The target is a DUF86 domain-containing protein from a Chloroflexota bacterium.

Target sequence: MMPKDDTVYLREILDCLALIEEYVAGVSYETFLRERMRRDAVIKQIENVGEAARKLSKDFRKQHFEVPWVQIIAMRHVATHEYSSLDWKVVWDTATLDIAPLKEAIQKILAQG

Starting antibody Fv, numbered sequentially along each chain: VH: QVQLVQSGAEVKKPGSSVKVSCKASGGTFRDYILSWVRQAPGQGLEWMGWITPLDGSTNYAQKFQGRVIITADESSNTAYMELNSLKSEDTAVYYCAKGILPWEFYLRKPPSSDDDIWGQGTMVTVSS VL: DIVLTQTPLSLPVSLGDQASISCRSSQSVKPGYLGSNLHWYLQKPGQSPKLLIYKISNRLSGVPDRFSGSGSGTDFTLKISRVEAEDLGVYFCSQTEKPLTLTFGAGTKLELK

This is the structural model for those sequences.
């Protein structure tokens, strides 16, 4: 059984992940590098995912250790504190390689509850 | 510049416990991810676990689960590793390390030597 | 969980030789920020280990270009094109995975004949 607040944060995470997928759908890496507004939008959603994950209860995160919560929360710190030093290739790889598996994992958790 | 300074060498009897400290300076301690790694004399490296000072989350290697307790005190920028029920095979140098972790390096500039910092090591000798 | 098998365990060389050290993982290294990665460390006598190569093939700043890392999947190699005296010591491969774990290989001692 999942606390009401954790369900809210999981749905927020899903919404942010869906936006990241939308922002990079059909986009080349070269286009991503040229389009500052798109890069800023992706980074904002990465930050929002980490913030929502930070608000999840500690017991919930421990119960669902298959999700890399620590790494997800850390993305928020890097996005907000080290923005001027971001490696945009890494941001791109995060958006195109990591988001879909993470979304699937969160969807599985919500379907069980 | 990030530095990790560990507590001094200890001699312990079998069955007792040891608590090694690791004081950090530089950087934002709350954002660290600190590992504890040990090395028995003449042997290789053995990861024991890590802690995130941000919320105190830990993950322990299965070999040490139930015997190791890793904690962090943000107010003093200090992490601790406590190993219980000591045996002679626990004789080793114990390191704390702030190193390559995917989230510390992946979203920022290529890492430098400041992104791989190890404490000086703490020798723990377990003998009767 | 993950086993890293390094070969050889001892590698005697003459200065100027090329050296090659193998690391095989029981679990494939998968790219991505939230995925897994493989790294190489050097430990000189009486010193703490130092990171040499991160994310398979990237030299840490200040590491000479005679060091190169390569590989994919489960098979990884560290090469030294011309061994110098300062290169002697024990080399460890290391793998990070999710959930957040870290494994070291047993080490390869690079030593003079």
């Amino acid at each position: 059984m999942m606390p009401k607040d954790d369900t809210v944060y999981l749905r927020e995470i899903l919404d942010c992940l869906a936006l990241i997928e939308e922002y990079v759908a059909g986009v080349s890496y070269e286009t991503f590098l040229r389009e500052r507004m798109r890069r800023d939008a992706v980074i904002k959603q990465i930050e929002n995912v980490g913030e929502a994950a930070r608000k999840l209860s500690k017991d919930f995160r421990k119960q669902h250790f298959e999700v890399p919560w620590v790494q997800i929360i850390a993305m928020r710190h890097v996005a907000t504190h080290e923005y001027s030093s971001l490696d945009w290739k890494v941001v791109w790889d995060t958006a195109t390689l990591d988001i879909a598996p993470l979304k699937e994992a969160i969807q599985k958790i919500l379907a069980q509850g | 510049q990030v530095q990790l300074v560990q507590s001094g060498a200890e001699v312990k009897k079998p069955g007792s416990s040891v608590k090694v400290s690791c004081k950090a300076s530089g950087g934002t301690f709350r954002d660290y991810i600190l590992s504890w790694v040990r090395q028995a004399p003449g042997q290789g490296l053995e990861w024991m676990g890590w802690i995130t000072p941000l919320d105190g989350s830990t993950n322990y290697a299965q070999k040490f689960q139930g015997r190791v307790i890793i904690t962090a005190d943000e107010s003093s920028n200090t992490a601790y590793m406590e190993l219980n029920s000591l045996k002679s095979e626990d004789t080793a140098v114990y390191y704390c390390a702030k190193g390559i972790l995917p989230w510390e390096f992946y979203l920022r500039k290529p890492p430098s030597s400041d992104d791989d910092i190890w404490g000086q090591g703490t020798m723990v000798t377990v003998s009767s | 969980d993950i086993v890293l098998t390094q070969t050889p365990l001892s590698l005697p060389v003459s200065l100027g030789d090329q050296a090659s050290i193998s690391c095989r993982s029981s679990q494939s290294v998968k790219p991505g920020y939230l995925g897994s990665n493989l790294h190489w460390y050097l430990q000189k006598p009486g010193q703490s280990p130092k990171l040499l190569i991160y994310k398979i093939s990237n030299r840490l700043s200040g590491v000479p270009d005679r060091f190169s890392g390569s590989g994919s999947g489960t098979d990884f190699t560290l090469k030294i094109s011309r061994v110098e005296a300062e290169d002697l010591g024990v080399y460890f491969c290391s793998q990070t995975e999710k959930p957040l774990t870290l494994t070291f290989g047993a080490g390869t001692k690079l030593e003079l004949k």

All structures and binding changes described here are a computational model's predictions, not experimental observations.

## VH D55Y/S57T and VL L100M

What happens when VH D55Y/S57T is combined with VL L100M? VH D55 forms a salt bridge with target R61 and a backbone hydrogen bond to target K58. VH S57 has no steady contact, and VL L100 rests against target Q71.

The candidate is expected to be a weaker binder than the starting design. It cannot be placed reliably on the target, but losing the negative charge opposite R61 is a plausible cost.

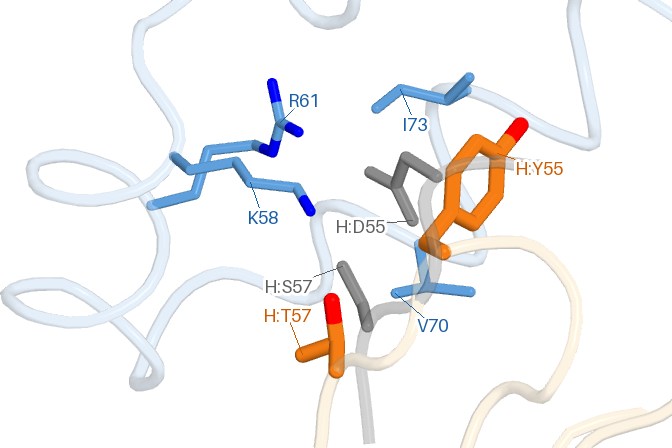
VH D55Y/S57T near target K58, R61, V70 and I73, with old side chains gray, new ones orange and target residues blue. Only one of the repeated predictions is pictured each time, with dashes for its possible hydrogen bonds; the text goes by what most predictions agree on, which may be fewer bonds.

## VH L54I and VL P99S

Do VH L54I and VL P99S make a difference? VH L54 has no lasting partner, while VL P99 just grazes target F65.

Predicted binding stays about the same, so the starting design remains the running best. Neither replacement engages the target any further. Elsewhere, VL L100 picks up target V70, and VL L34 loses its backbone hydrogen bond to target D98.

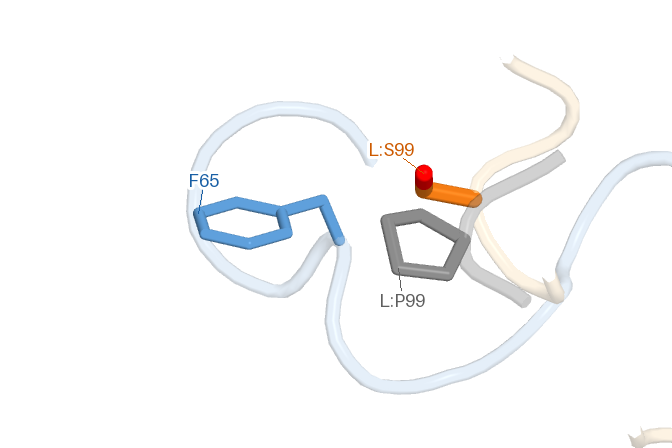
VL P99S beside target F65.

## VH L54Y and VL P99N

How about VH L54Y and VL P99N, at the same positions, whose only contact is that brush with target F65?

The modelled interface improves, and this candidate becomes the running best. VL N99 hydrogen-bonds to the backbone of target F65, while VH Y54 lightly touches target R54, R61 and I73. An amide probably suits the exposed backbone of this target loop, although either mutation could be responsible.

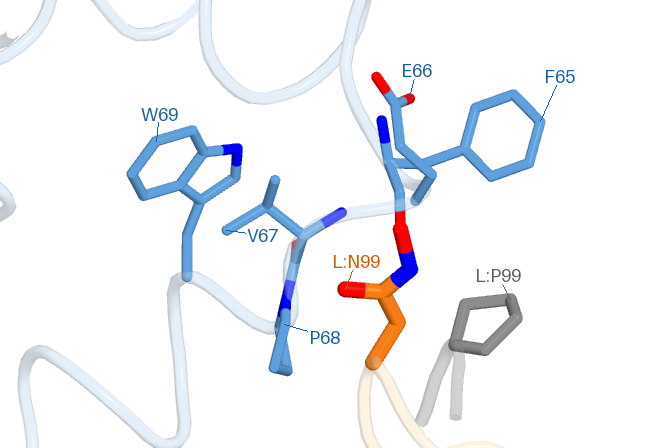
VL P99N beside target F65, E66, V67, P68 and W69.

## VL Y33S/N99K

What does VL Y33S/N99K do? VL Y33 lies against target Q71 and M75 and hydrogen-bonds with Q71 and D98. VL N99 holds the backbone of target F65.

A weaker binder is expected, and its position is uncertain. Serine offers little of tyrosine's surface, and lysine may not reproduce the geometry of asparagine's hydrogen bond.

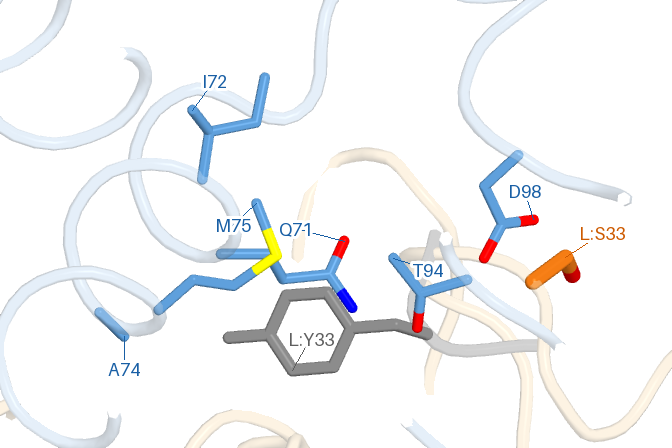
VL Y33S laid onto the earlier design's pose, with target Q71, I72, A74, M75, T94 and D98.

## VH T52I and VL L34N

How does the design respond to VH T52I with VL L34N? VH T52 only skims target V70. VL L34 sits against target P68 and D98, with its backbone hydrogen-bonded to the latter.

The modelled interface deteriorates, leaving no dependable pose. Polar asparagine may be a poorer partner than leucine for the hydrocarbon ring of target P68, though the VH mutation could also contribute.

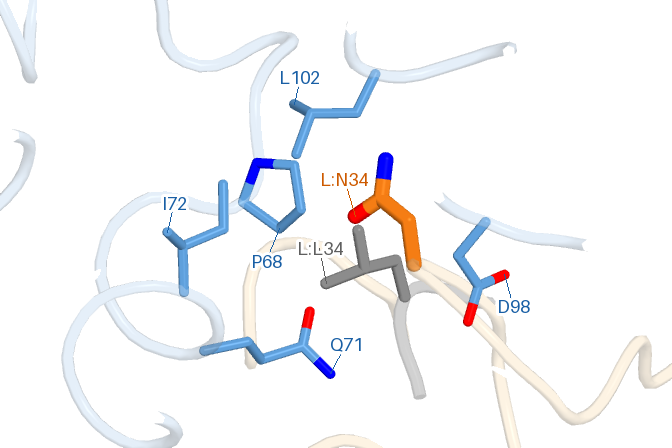
VL L34N laid onto the earlier design's pose, with target P68, Q71, I72, D98 and L102.

## VH D55S and VL L34K

What if VH D55S removes a charge while VL L34K adds one? The aspartate pairs with target R61, and the leucine contacts target P68 and D98.

This candidate is expected to be a much weaker binder. Its contacts cannot be assigned with confidence, but giving up a salt bridge and a hydrophobic side chain together could account for the large drop.

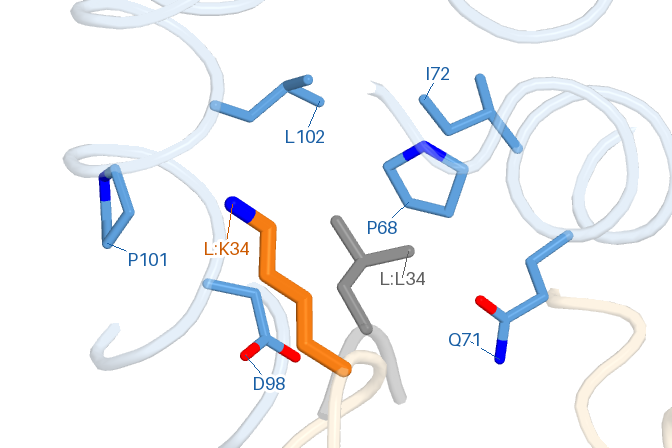
VL L34K laid onto the earlier design's pose, with target P68, Q71, I72, D98, P101 and L102.

## VH T52N/Y106A and VL Y33L

Where do VH T52N/Y106A and VL Y33L lead? VH T52 grazes target V70, VH Y106 leans on target V90, and VL Y33 covers target Q71 and M75.

They lead to a weaker predicted binder with no settled placement. Removing both aromatic rings probably reduces packing against the target's helices, and leucine lacks the hydroxyl that reaches the backbone of target Q71.

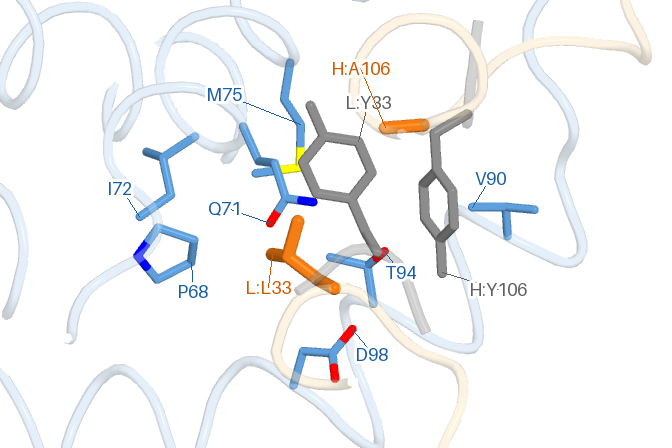
VL Y33L and VH Y106A with target P68, Q71, I72, M75, V90, T94 and D98.

## VH L107P and VL Y33R/L34S

What comes of VH L107P with VL Y33R/L34S? VH L107 occupies a hydrophobic patch formed by target M75, V78, V90 and V91, and bonds backbone to backbone with target D87. The VL pair contacts target P68, Q71, M75 and D98.

The modelled interface deteriorates, and no clear pose emerges. Proline cannot donate a backbone hydrogen bond, and serine strips bulk from VL position 34, but neither suspect is tested alone.

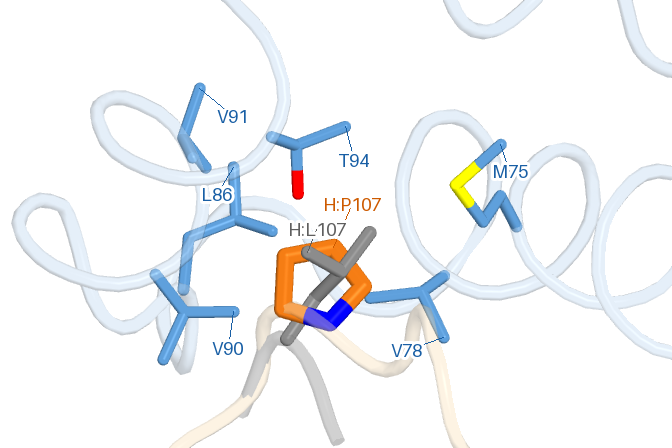
VH L107P with target M75, V78, L86, V90, V91 and T94.

## VH K109R and VL L34R

How do two arginines, VH K109R and VL L34R, fare? VH K109 shares a backbone hydrogen bond with target S85 and touches L86 and D87. VL L34 still meets target P68 and D98.

The result is expected to be a weaker binder, again without a trustworthy pose. Every polar or charged replacement of VL L34 has accompanied a loss, suggesting a hydrophobic preference despite the nearby acidic target D98. Each, however, comes with other mutations.

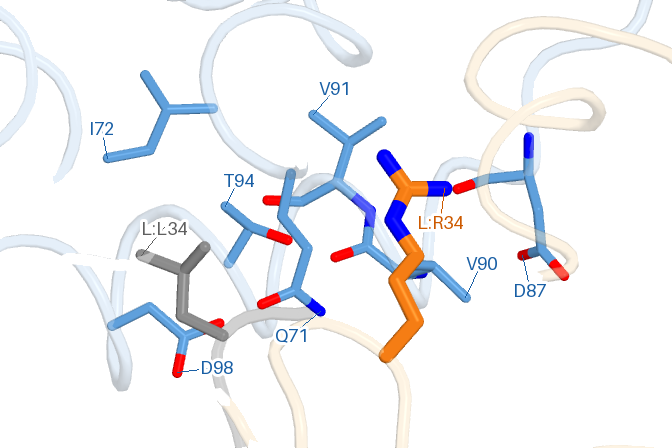
VL L34R laid onto the earlier design's pose, with target residues including Q71, I72, T94 and D98.

## VH D55S/S57Y/L107I

What is the effect of VH D55S/S57Y/L107I? VH D55 bridges to target R61, VH S57 brushes target K58 and R61, and VH L107 covers the patch around target V78 and V90.

The modelled interface deteriorates sharply, and the new contacts are uncertain. Both candidates containing VH D55S fall a long way, which points toward the lost salt bridge. The bulky tyrosine or isoleucine's different branching may add to the cost.

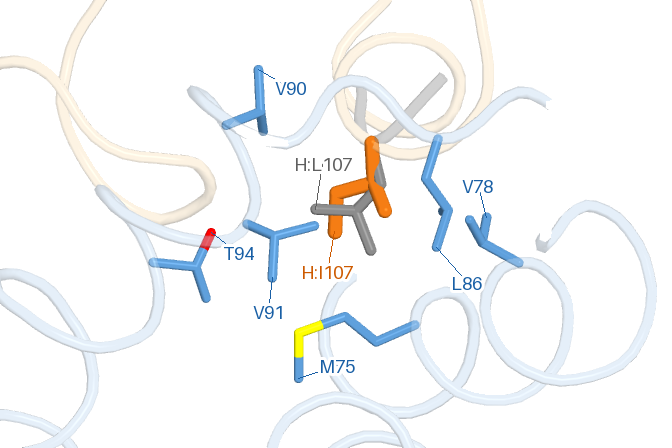
VH L107I with target M75, V78, L86, V90, V91 and T94.

## VH W103T and VL N99M

Does VH W103T with VL N99M change the picture? The tryptophan presses against target Q71, and the asparagine bonds to the backbone of target F65.

The candidate is expected to bind about as well as the running best, which is retained. VH T103 still reaches target Q71, and VL M99 lies against target F65. Hydrophobic contact may compensate for the missing hydrogen bond.

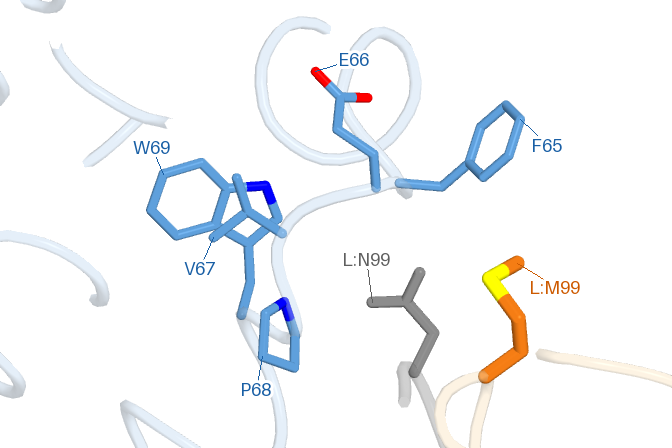
VL N99M beside target F65, E66, V67, P68 and W69.

## VH L107K and VL Y33N

What follows from VH L107K and VL Y33N? The leucine contacts target M75, V78, V90 and V91 and the D87 backbone. The tyrosine engages target Q71, M75 and D98.

A much stronger binder is expected, and both mutations enter the running best. VH K107 lies against target E82. VL N33 hydrogen-bonds to target T94 and the V90 backbone, keeping its own backbone bond to target D98.

The hydrophobic patch stays largely covered, because VH Y106 now contacts target V78, V90, V91 and T94 and the D87 backbone. VH P102 also gains target Q71 and A74, and VH W103 gains target H77, although VH K109 loses its bond to target S85. The benefit may come from this reseating of the VH loop, and neither mutation can claim it alone.

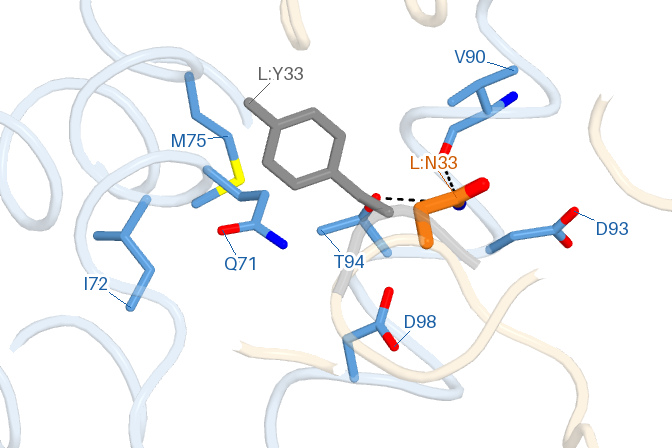
VL Y33N with target Q71, I72, M75, V90, D93, T94 and D98.

## VH N59D and VL N33R

What do the charges of VH N59D and VL N33R bring? VH N59 rests on target F65, while VL N33 hydrogen-bonds with target V90, T94 and D98.

The modelled interface holds about level, and neither mutation is kept. VL R33 forms a salt bridge with target D98 and bonds to T94 and the D93 backbone. However, VH D59 has no steady partner, and VL L34 loses its backbone bond to target D98, so gains and losses may cancel.

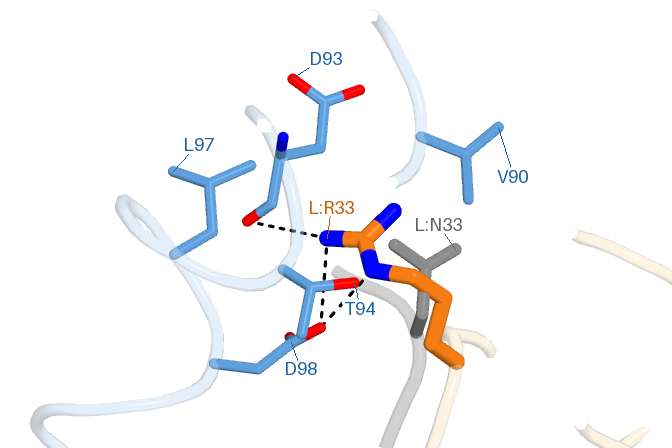
VL N33R with target V90, D93, T94, L97 and D98.

## VH Y54L/P102L and VL G35L

How do three leucines, VH Y54L/P102L and VL G35L, perform? VH P102 sits against target Q71 and A74. VH Y54 only grazes target R61 and I73, as VL G35 does target D98.

This is expected to be a far weaker binder. VH L102 loses target A74 and scarcely reaches Q71, VH L54 skims target I73, and VL L35 meets target P68. Proline and glycine both have unusual backbone preferences, so replacing them may disturb the loops' shapes.

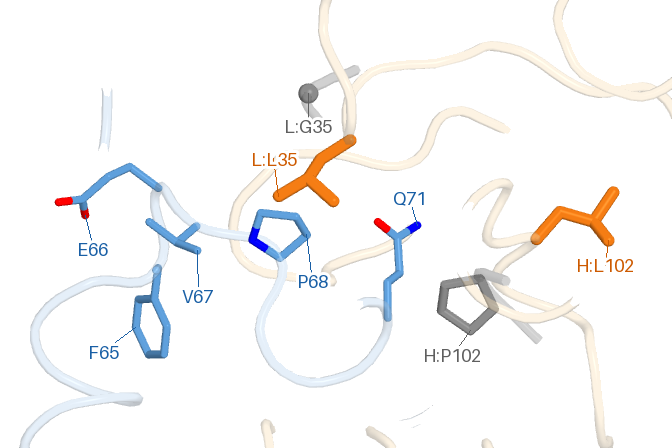
VH P102L and VL G35L with target F65, E66, V67, P68 and Q71, the old binder laid onto the new pose.

## VH Y54W and VL K98Y

What about the aromatic pair VH Y54W and VL K98Y? VH Y54 lightly touches target R61 and I73. VL K98 lies along target P68 and makes a backbone hydrogen bond to target Q71.

Here the modelled interface deteriorates. VL Y98 keeps target P68 but loses the bond to Q71, and VH W54 merely brushes target I73. The added bulk apparently buys no packing to offset that loss.

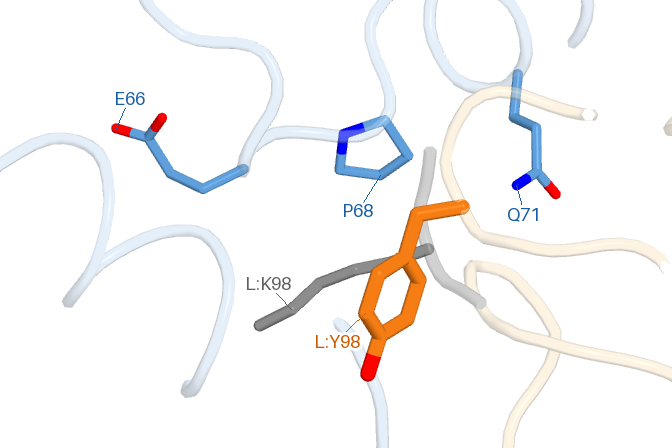
VL K98Y with target E66, P68 and Q71.

## VH Y106F and VL N33Y/N37Y

How does VH Y106F combine with VL N33Y/N37Y? VH Y106 covers the hydrophobic patch and hydrogen-bonds to target T94. VL N33 bonds with target V90, T94 and D98, while VL N37 has no steady contact.

The modelled interface improves, giving a new running best. VH F106 keeps the packing and the backbone bond to target D87, so the hydroxyl looks dispensable. The restored VL Y33 returns to target Q71 and M75, VL Y37 grazes Q71, and VL L34 gains target P68 and I72. Broader hydrophobic coverage is a likely explanation, though the mutations' separate shares are unknown.

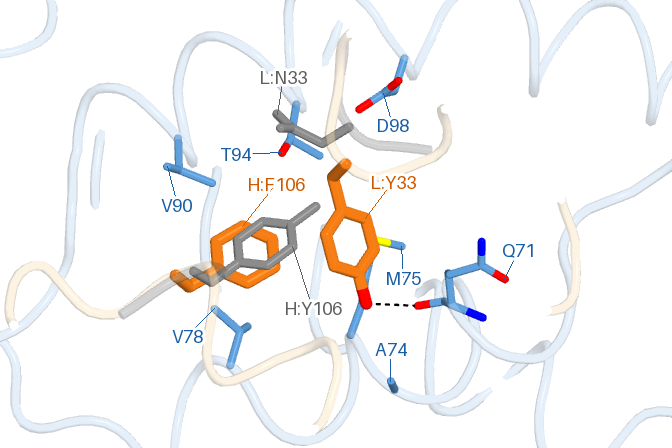
VH Y106F and VL N33Y with target Q71, A74, M75, V78, V90, T94 and D98.

## VH F106P/R108L and VL L100R

What results from VH F106P/R108L with VL L100R? VH F106 covers target V78, V90, V91 and T94. VH R108 hydrogen-bonds to the backbone of target S84, S85 and L86, and VL L100 contacts target V70 and Q71.

The modelled interface deteriorates greatly, so the running best stands. The pose shifts: VH L108 takes over the hydrophobic patch, VH P106 only skims target Q71 and V78, and VL R100 moves to target F65. VH contacts with target R61, V70 and A74 are also lost. Refilling the patch apparently cannot repay the wider disruption.

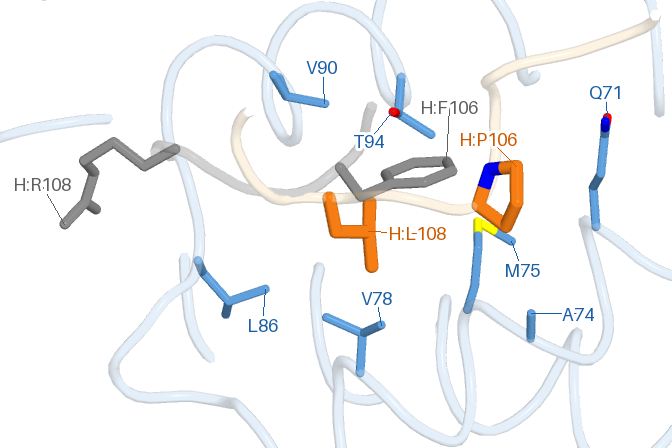
VH F106P/R108L with target Q71, A74, M75, V78, L86, V90 and T94, the old binder laid onto the new pose.

## What the predictions favor

The best design overall carries VH L54Y/Y106F/L107K and VL N37Y/P99N, with VL position 33 back at tyrosine. Its interface is confidently modelled, and it is expected to be a much stronger binder than the start.

Final sequence: VH: QVQLVQSGAEVKKPGSSVKVSCKASGGTFRDYILSWVRQAPGQGLEWMGWITPYDGSTNYAQKFQGRVIITADESSNTAYMELNSLKSEDTAVYYCAKGILPWEFFKRKPPSSDDDIWGQGTMVTVSS VL: DIVLTQTPLSLPVSLGDQASISCRSSQSVKPGYLGSYLHWYLQKPGQSPKLLIYKISNRLSGVPDRFSGSGSGTDFTLKISRVEAEDLGVYFCSQTEKNLTLTFGAGTKLELK

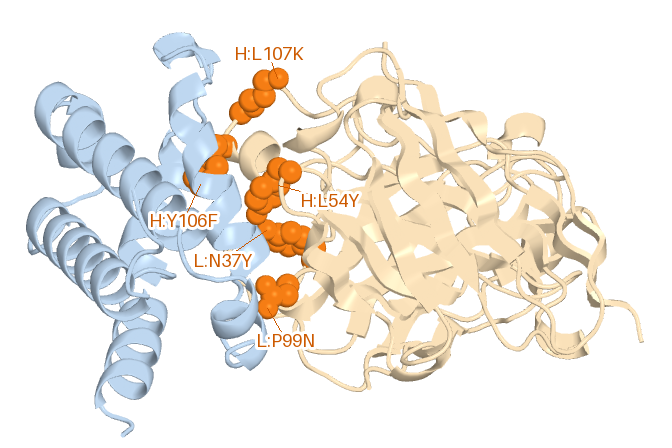
The final complex, with the target pale blue, the binder pale orange and side chains that differ from the start as orange spheres.

The predictions favor a hydrophobic side chain on target V78, V90 and V91, together with a backbone hydrogen bond to target D87. VH F106 supplies both. Around it, VH R108 bonds to the target backbone from S84 to L86, VH K107 rests on target H81, and VH P102 and W103 cover target A74 and H77.

They also favor an acidic residue at VH 55 opposite target R61, leucine at VL 34 against target P68 and I72, and nonpolar packing on target V70 from VH I33, VH W50 and VL L100. Asparagine at VL 99 suits the target backbone around F65, although methionine appears tolerated. VL 33 has options: tyrosine toward target Q71 and M75, or asparagine or arginine toward T94.

With the caveat that every mutation is tested in company, the predictions argue against removing the VH D55 charge, making VL L34 polar, replacing VH P102 and VL G35 together, or putting proline where the VH loop meets the target's hydrophobic patch.